The target is a multidrug resistance transcriptional activator of the AraC family, from Enterobacterales.

Target sequence: MSDKFGEAVINDLKMWIERNLHMKLNINDVAAHSGYSKFYIQRLFRKVTGESIARHIRERKLEHARRDLESSNLSVLEIAHKYGFDTQQLFTRVFKKRFSIPPASYRQCHLKDIL

Starting binder: DPAEELFIEALARAVVEVRRESGRPGSPERELAAARSFVREHPAPPNPDPETVARLLVLAIKYLLEERGLPVDEELVRPIAVEGAREYRRRLRA

All structures and binding effects here are computed, and it would take experiments to confirm them.

Trial 1 makes the edit Leu59Ile in helix 3 of the starting binder, the first incumbent. Leu59 rests against the target's Phe5, Ala8 and Val9. Hypothetically, would this edit make predicted binding worse or better?

Result: Worse. The variant has no reliably modelled placement on the target. Isoleucine is as hydrophobic as leucine but branches closer to the backbone, so shape probably matters here. Leu59 stays.

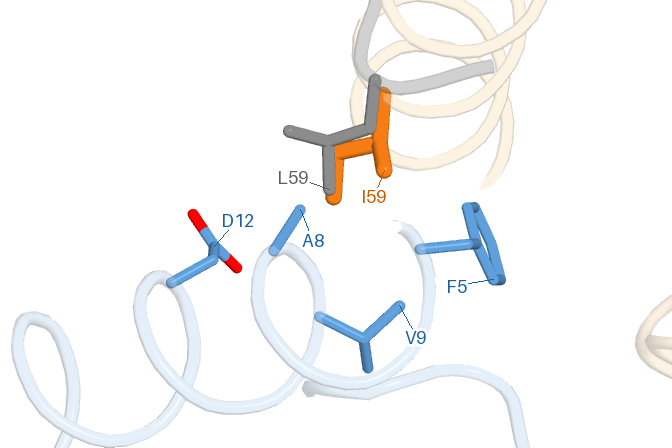
Leu59Ile beside the target's Phe5, Ala8, Val9 and Asp12, with the old side chain gray, the new one orange and target residues blue. Here and below, any dashes link polar atoms that lie close in one sampled model; the discussion ignores those that don't recur across predictions.

Trial 2 is Thr52Ile, in helix 3, where the threonine grazes the target's Ala32, His33, Ser34 and Gly35. Which tag suits the variant's predicted binding: better, worse or tie?

Result: Better. Ile52 touches the same stretch just as lightly, while the binder's Asn47 gains a contact with the target's Gly35. Losing the hydroxyl while keeping a branched shape may help this edge of the interface settle. The variant becomes the incumbent.

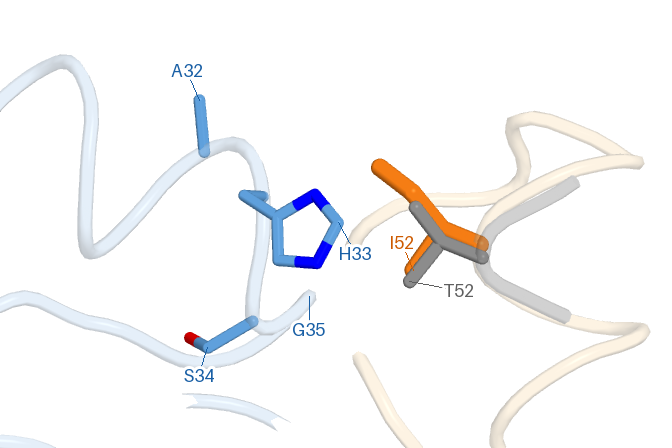
Thr52Ile beside the target's Ala32, His33, Ser34 and Gly35.

Trial 3 is Tyr63Phe, in helix 3, where the tyrosine lies against the target's Lys4 and Phe5. Might this variant be expected to bind more poorly than the incumbent?

Result: No; binding should be similar. Phe63 keeps both contacts, suggesting that the ring does the work and the hydroxyl adds little. The incumbent keeps Tyr63.

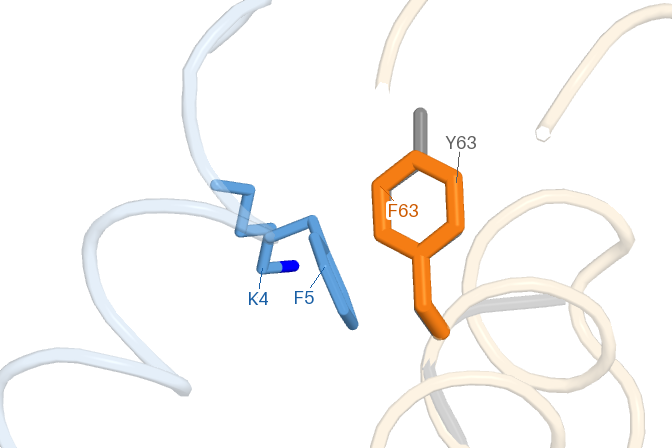
Tyr63Phe beside the target's Lys4 and Phe5.

Trial 4 pairs Leu56Glu with Leu59Asp in helix 3. Leu56 meets the target's Tyr36, and Leu59 meets its Phe5, Ala8, Val9 and Asp12. Do these edits reduce the binder's predicted hold on the target?

Result: Yes, the predicted hold is greatly reduced, and no dependable bound arrangement emerges. Burying two negative charges against a largely nonpolar surface, one near the target's Asp12, is probably costly, though the two effects cannot be separated. Both leucines stay.

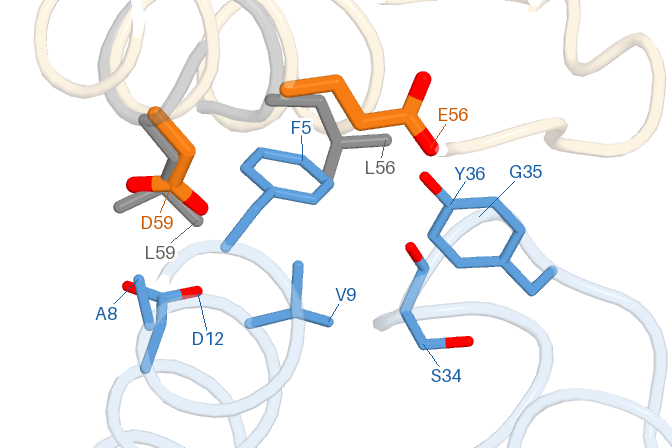
Leu56Glu and Leu59Asp laid onto the earlier design's pose, with the target's Phe5, Ala8, Val9, Asp12, Ser34, Gly35 and Tyr36.

Trial 5 is Ile52His, at the helix 3 position that brushes the target from Ala32 to Gly35. Would predicted binding be worse or better than the incumbent's?

Result: Much worse. The variant cannot be placed on the target with confidence. A polar, flat ring may fit poorly so near the target's backbone, even though the isoleucine makes only light contact. Ile52 stays.

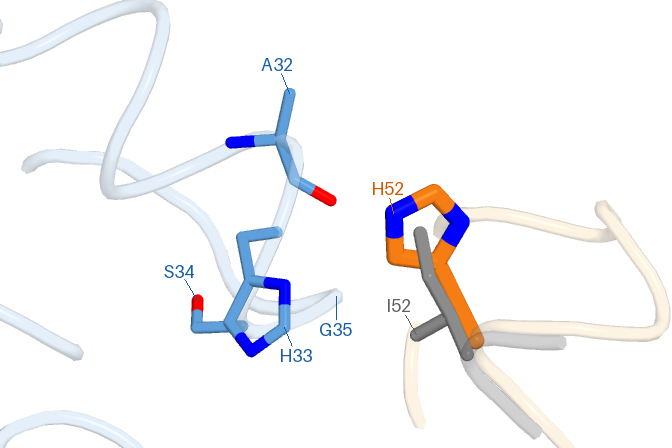
Ile52His beside the target's Ala32, His33, Ser34 and Gly35.

Trial 6 combines Arg55Tyr and Ala60Tyr in helix 3. Arg55 forms a salt bridge with the target's Asp12 and lies against its His33, hydrogen bonding to that residue's side chain and backbone. Ala60 just reaches the target's Phe5. Is the predicted outcome better, worse or a tie?

Result: Worse, by a wide margin, with no trustworthy model of the complex. Tyrosine cannot replace the arginine's charge pairing, and a large ring at 60 may crowd the interface. Either or both could be responsible, and neither is kept.

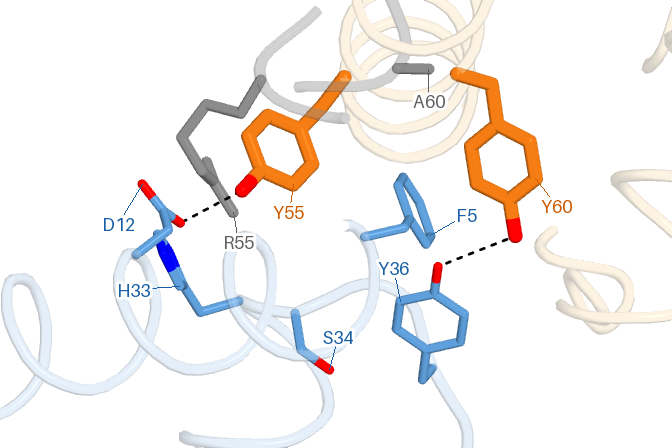
Arg55Tyr and Ala60Tyr with the target's Phe5, Asp12, His33, Ser34 and Tyr36.

Trial 7 is Leu56Ala, at the helix 3 position that leans on the target's Tyr36. Might this variant be expected to bind more poorly?

Result: Yes, far poorer binding is expected, and the binder's placement becomes uncertain. Alanine suits a helix and adds no charge, so the likely problem is the loss of nonpolar bulk against the target's ring. The incumbent stands.

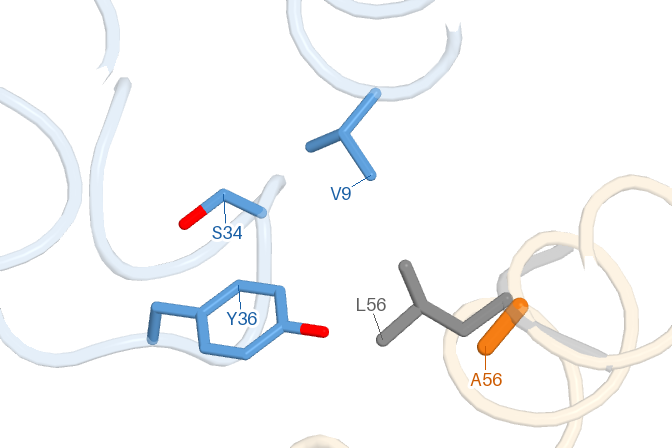
Leu56Ala beside the target's Val9, Ser34 and Tyr36.

Trial 8 is Pro45Ile, in the loop before helix 3. In the incumbent, this proline skims the target's Gly35 and Tyr36. Does the edit loosen the binder's predicted hold?

Result: Yes, the predicted hold is reduced. Ile45 makes a backbone hydrogen bond with the target's Gly35 and fits against Gly35, Tyr36 and Ser37. However, the binder's Pro43 loses its backbone hydrogen bond to Tyr36, Pro46 leaves Tyr36, and Asn47 leaves Gly35. Proline probably shapes the loop for its neighbors, so a local gain can be a net loss. Pro45 stays.

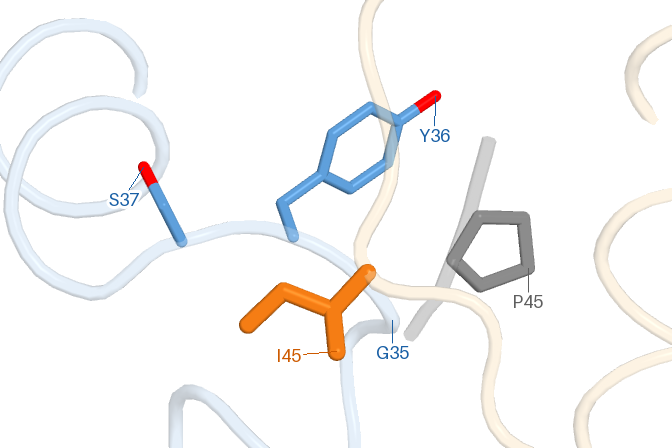
Pro45Ile, with the old binder laid onto the new pose, beside the target's Gly35, Tyr36 and Ser37.

Trial 9 is Leu56Ile, again at the helix 3 contact with the target's Tyr36. Hypothetically, would this make predicted binding worse or better?

Result: Better. Ile56 still presses on Tyr36, although the binder's Pro43 loses its backbone hydrogen bond to that residue. The contacts do not explain the gain; isoleucine may simply offer the necessary bulk in a more suitable shape. This variant is the new incumbent.

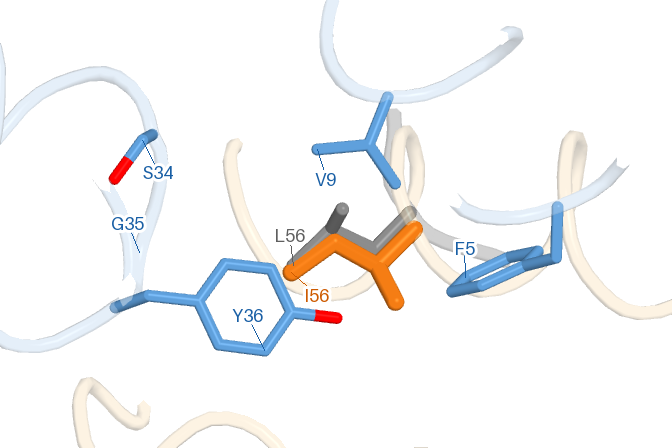
Leu56Ile beside the target's Phe5, Val9, Ser34, Gly35 and Tyr36.

Trial 10 joins Ile56Glu and Leu59Gln in helix 3. Ile56 contacts the target's Tyr36, and Leu59 its Phe5, Ala8 and Val9. How should predicted binding be tagged: better, worse or tie?

Result: Much worse, without a credible bound structure. The pair does badly even with a neutral residue at 59. As in trial 4, polar groups probably make poor substitutes for this hydrophobic patch, but neither edit can be blamed individually. The incumbent is unchanged.

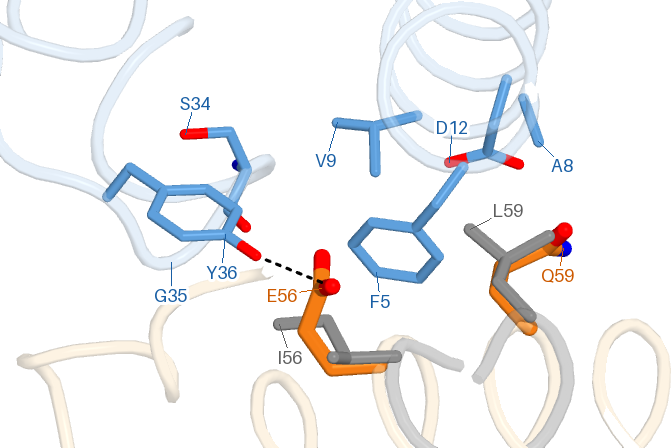
Ile56Glu and Leu59Gln with the target's Phe5, Ala8, Val9, Asp12, Ser34, Gly35 and Tyr36.

Trial 11 is Arg55Phe, at the helix 3 residue that pairs with the target's Asp12 and hydrogen bonds to its His33. Might poorer binding be expected?

Result: Yes, poorer binding is expected. Phe55 merely rests against Asp12, the links to His33 vanish, and the binder's Tyr63 loses touch with the target's Lys4. This single edit suggests that the site needs arginine's charge and hydrogen bond donors, which a nonpolar ring lacks. Arg55 stays.

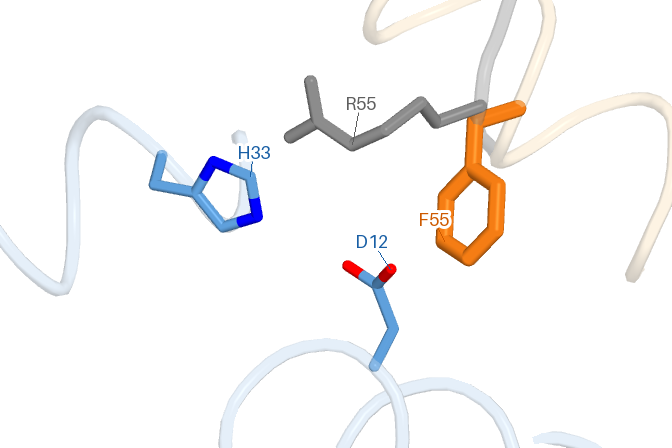
Arg55Phe beside the target's Asp12 and His33.

Trial 12 combines Ala44His in the loop with Ile52Leu in helix 3. Ala44 lightly touches the target's Tyr36, and Ile52 grazes its Ala32 to Gly35. Do the edits reduce the predicted hold?

Result: Yes, the predicted hold is weaker. His44 remains only slightly in contact with Tyr36, while Leu52 sits more fully against the target's His33 and Gly35. These contacts do not account for the decline, which could come from either edit. Neither is carried forward.

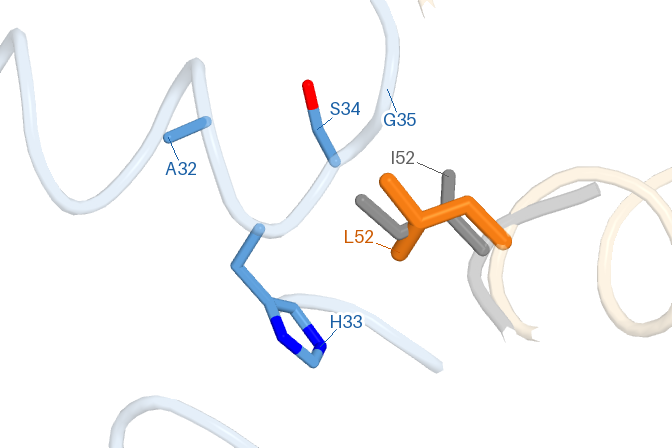
Ile52Leu beside the target's Ala32, His33, Ser34 and Gly35.

Trial 13 is Phe38Glu, in helix 2, where the binder's ring meets the target's Phe5. Would this make predicted binding worse or better?

Result: Far worse. Glu38 still lies against Phe5. The binder's His42 gains hydrogen bonds to the target's Asp3 and Tyr40, and Leu59 trades its contact with Phe5 for one with Asp12. The cost of putting a charge against a nonpolar ring probably outweighs the added bonds. The incumbent keeps Phe38.

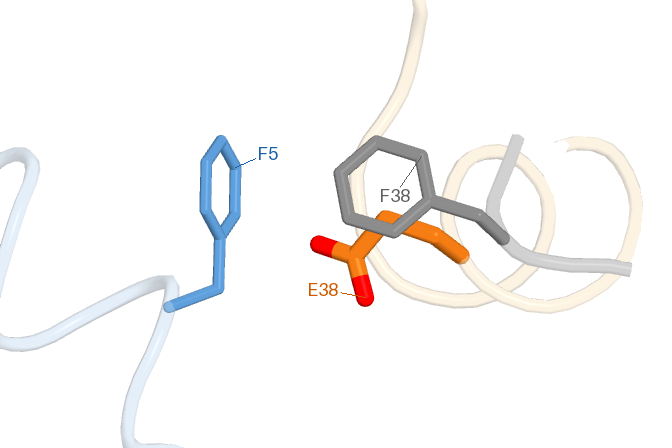
Phe38Glu beside the target's Phe5.

Trial 14 pairs Glu17Ala in helix 1 with Phe38Leu in helix 2. Glu17 has no lasting contact with the target, while Phe38 touches the target's Phe5. Which tag fits the prediction: better, worse or tie?

Result: Better. Ala17 also stays clear of the target, and Leu38 keeps the Phe5 contact. The binder's His42 and Leu59 change partners exactly as in trial 13, so those shifts cannot explain the opposite outcomes. A smaller, still nonpolar residue at 38 plausibly suits Phe5, though Ala17 may contribute indirectly. Both edits enter the incumbent.

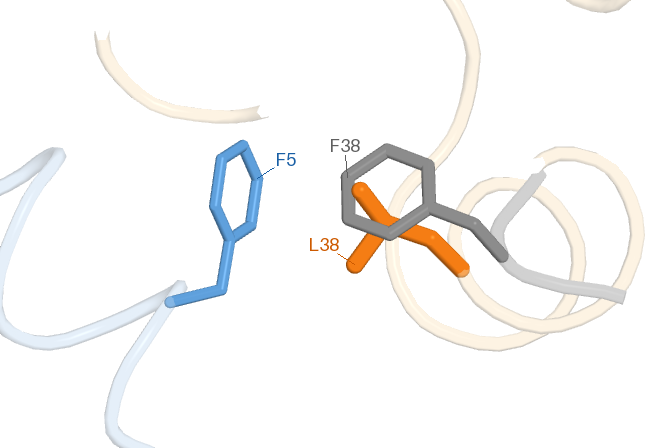
Phe38Leu beside the target's Phe5.

Trial 15 makes Pro46Val in the loop and Leu59Met in helix 3. Pro46 rests on the target's Tyr36, and Leu59 now meets its Ala8, Val9 and Asp12. Might this variant be expected to bind more poorly?

Result: No; it should bind better. Val46 keeps the Tyr36 contact and adds a backbone hydrogen bond with the target's Gly35, plausibly using the amide hydrogen that proline lacks. The binder's Asn47 gains a hydrogen bond to the backbone of the target's Ala32. Met59 retains leucine's partners, and its flexible, unbranched chain may fit them well. The credit cannot be divided, and both edits join the incumbent.

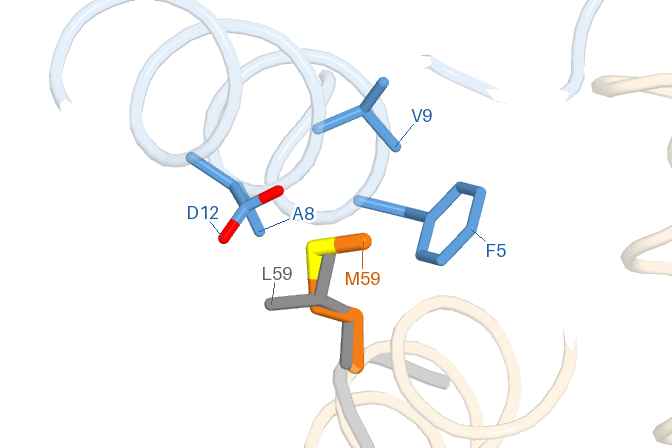
Leu59Met beside the target's Phe5, Ala8, Val9 and Asp12.

Trial 16 is Glu67Gln, in helix 3, where the glutamate only just reaches the target's Lys4. Does this edit reduce the predicted hold?

Result: No, the predicted hold is about the same. Gln67 makes no persistent contact with the target, so any attraction between the glutamate and Lys4 probably counts for little. The incumbent keeps Glu67.

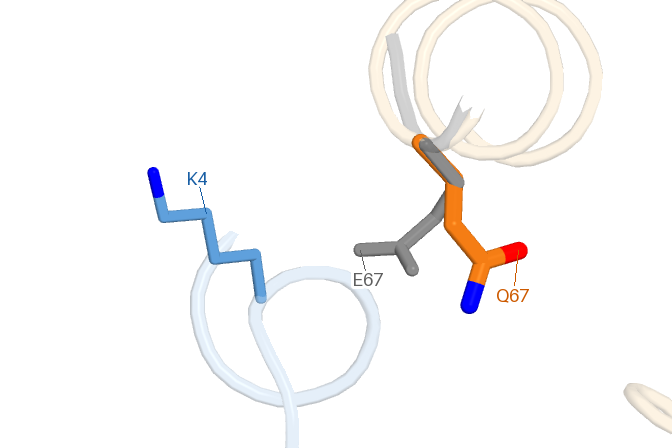
Glu67Gln beside the target's Lys4.

The best design overall comes from trial 15 and carries Glu17Ala, Phe38Leu, Pro46Val, Thr52Ile, Leu56Ile and Leu59Met. It is predicted to bind far better than the starting binder, and its interface is modelled with confidence.

Final binder: DPAEELFIEALARAVVAVRRESGRPGSPERELAAARSLVREHPAPVNPDPEIVARILVMAIKYLLEERGLPVDEELVRPIAVEGAREYRRRLRA

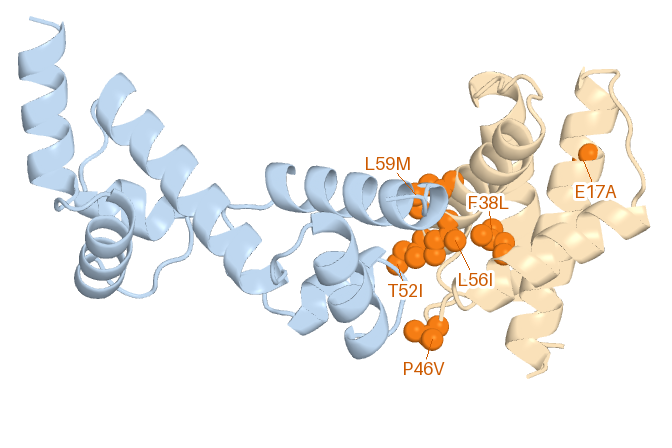
The whole final complex, with the target pale blue, the binder pale orange and the side chains that differ from the start as orange spheres.

Against this target, the predictions favor nonpolar side chains of the right shape over Phe5, Ala8, Val9 and Tyr36. On the binder, that means leucine or phenylalanine at 38, isoleucine at 56, methionine or leucine at 59, and tyrosine or phenylalanine at 63, with His42 and Ala60 also flanking the target's Phe5. They favor Arg55 as the polar anchor to the target's Asp12 and His33, Ile52 at the edge, and a loop that keeps Pro45 while Val46 and Asn47 hydrogen bond to the target's backbone at Gly35 and Ala32. The binder's charge at 67 appears dispensable.

The predictions argue against glutamate at binder position 38, histidine at 52, an aromatic ring at 55, alanine at 56, isoleucine at 45 or 59, and polar pairs at 56 and 59.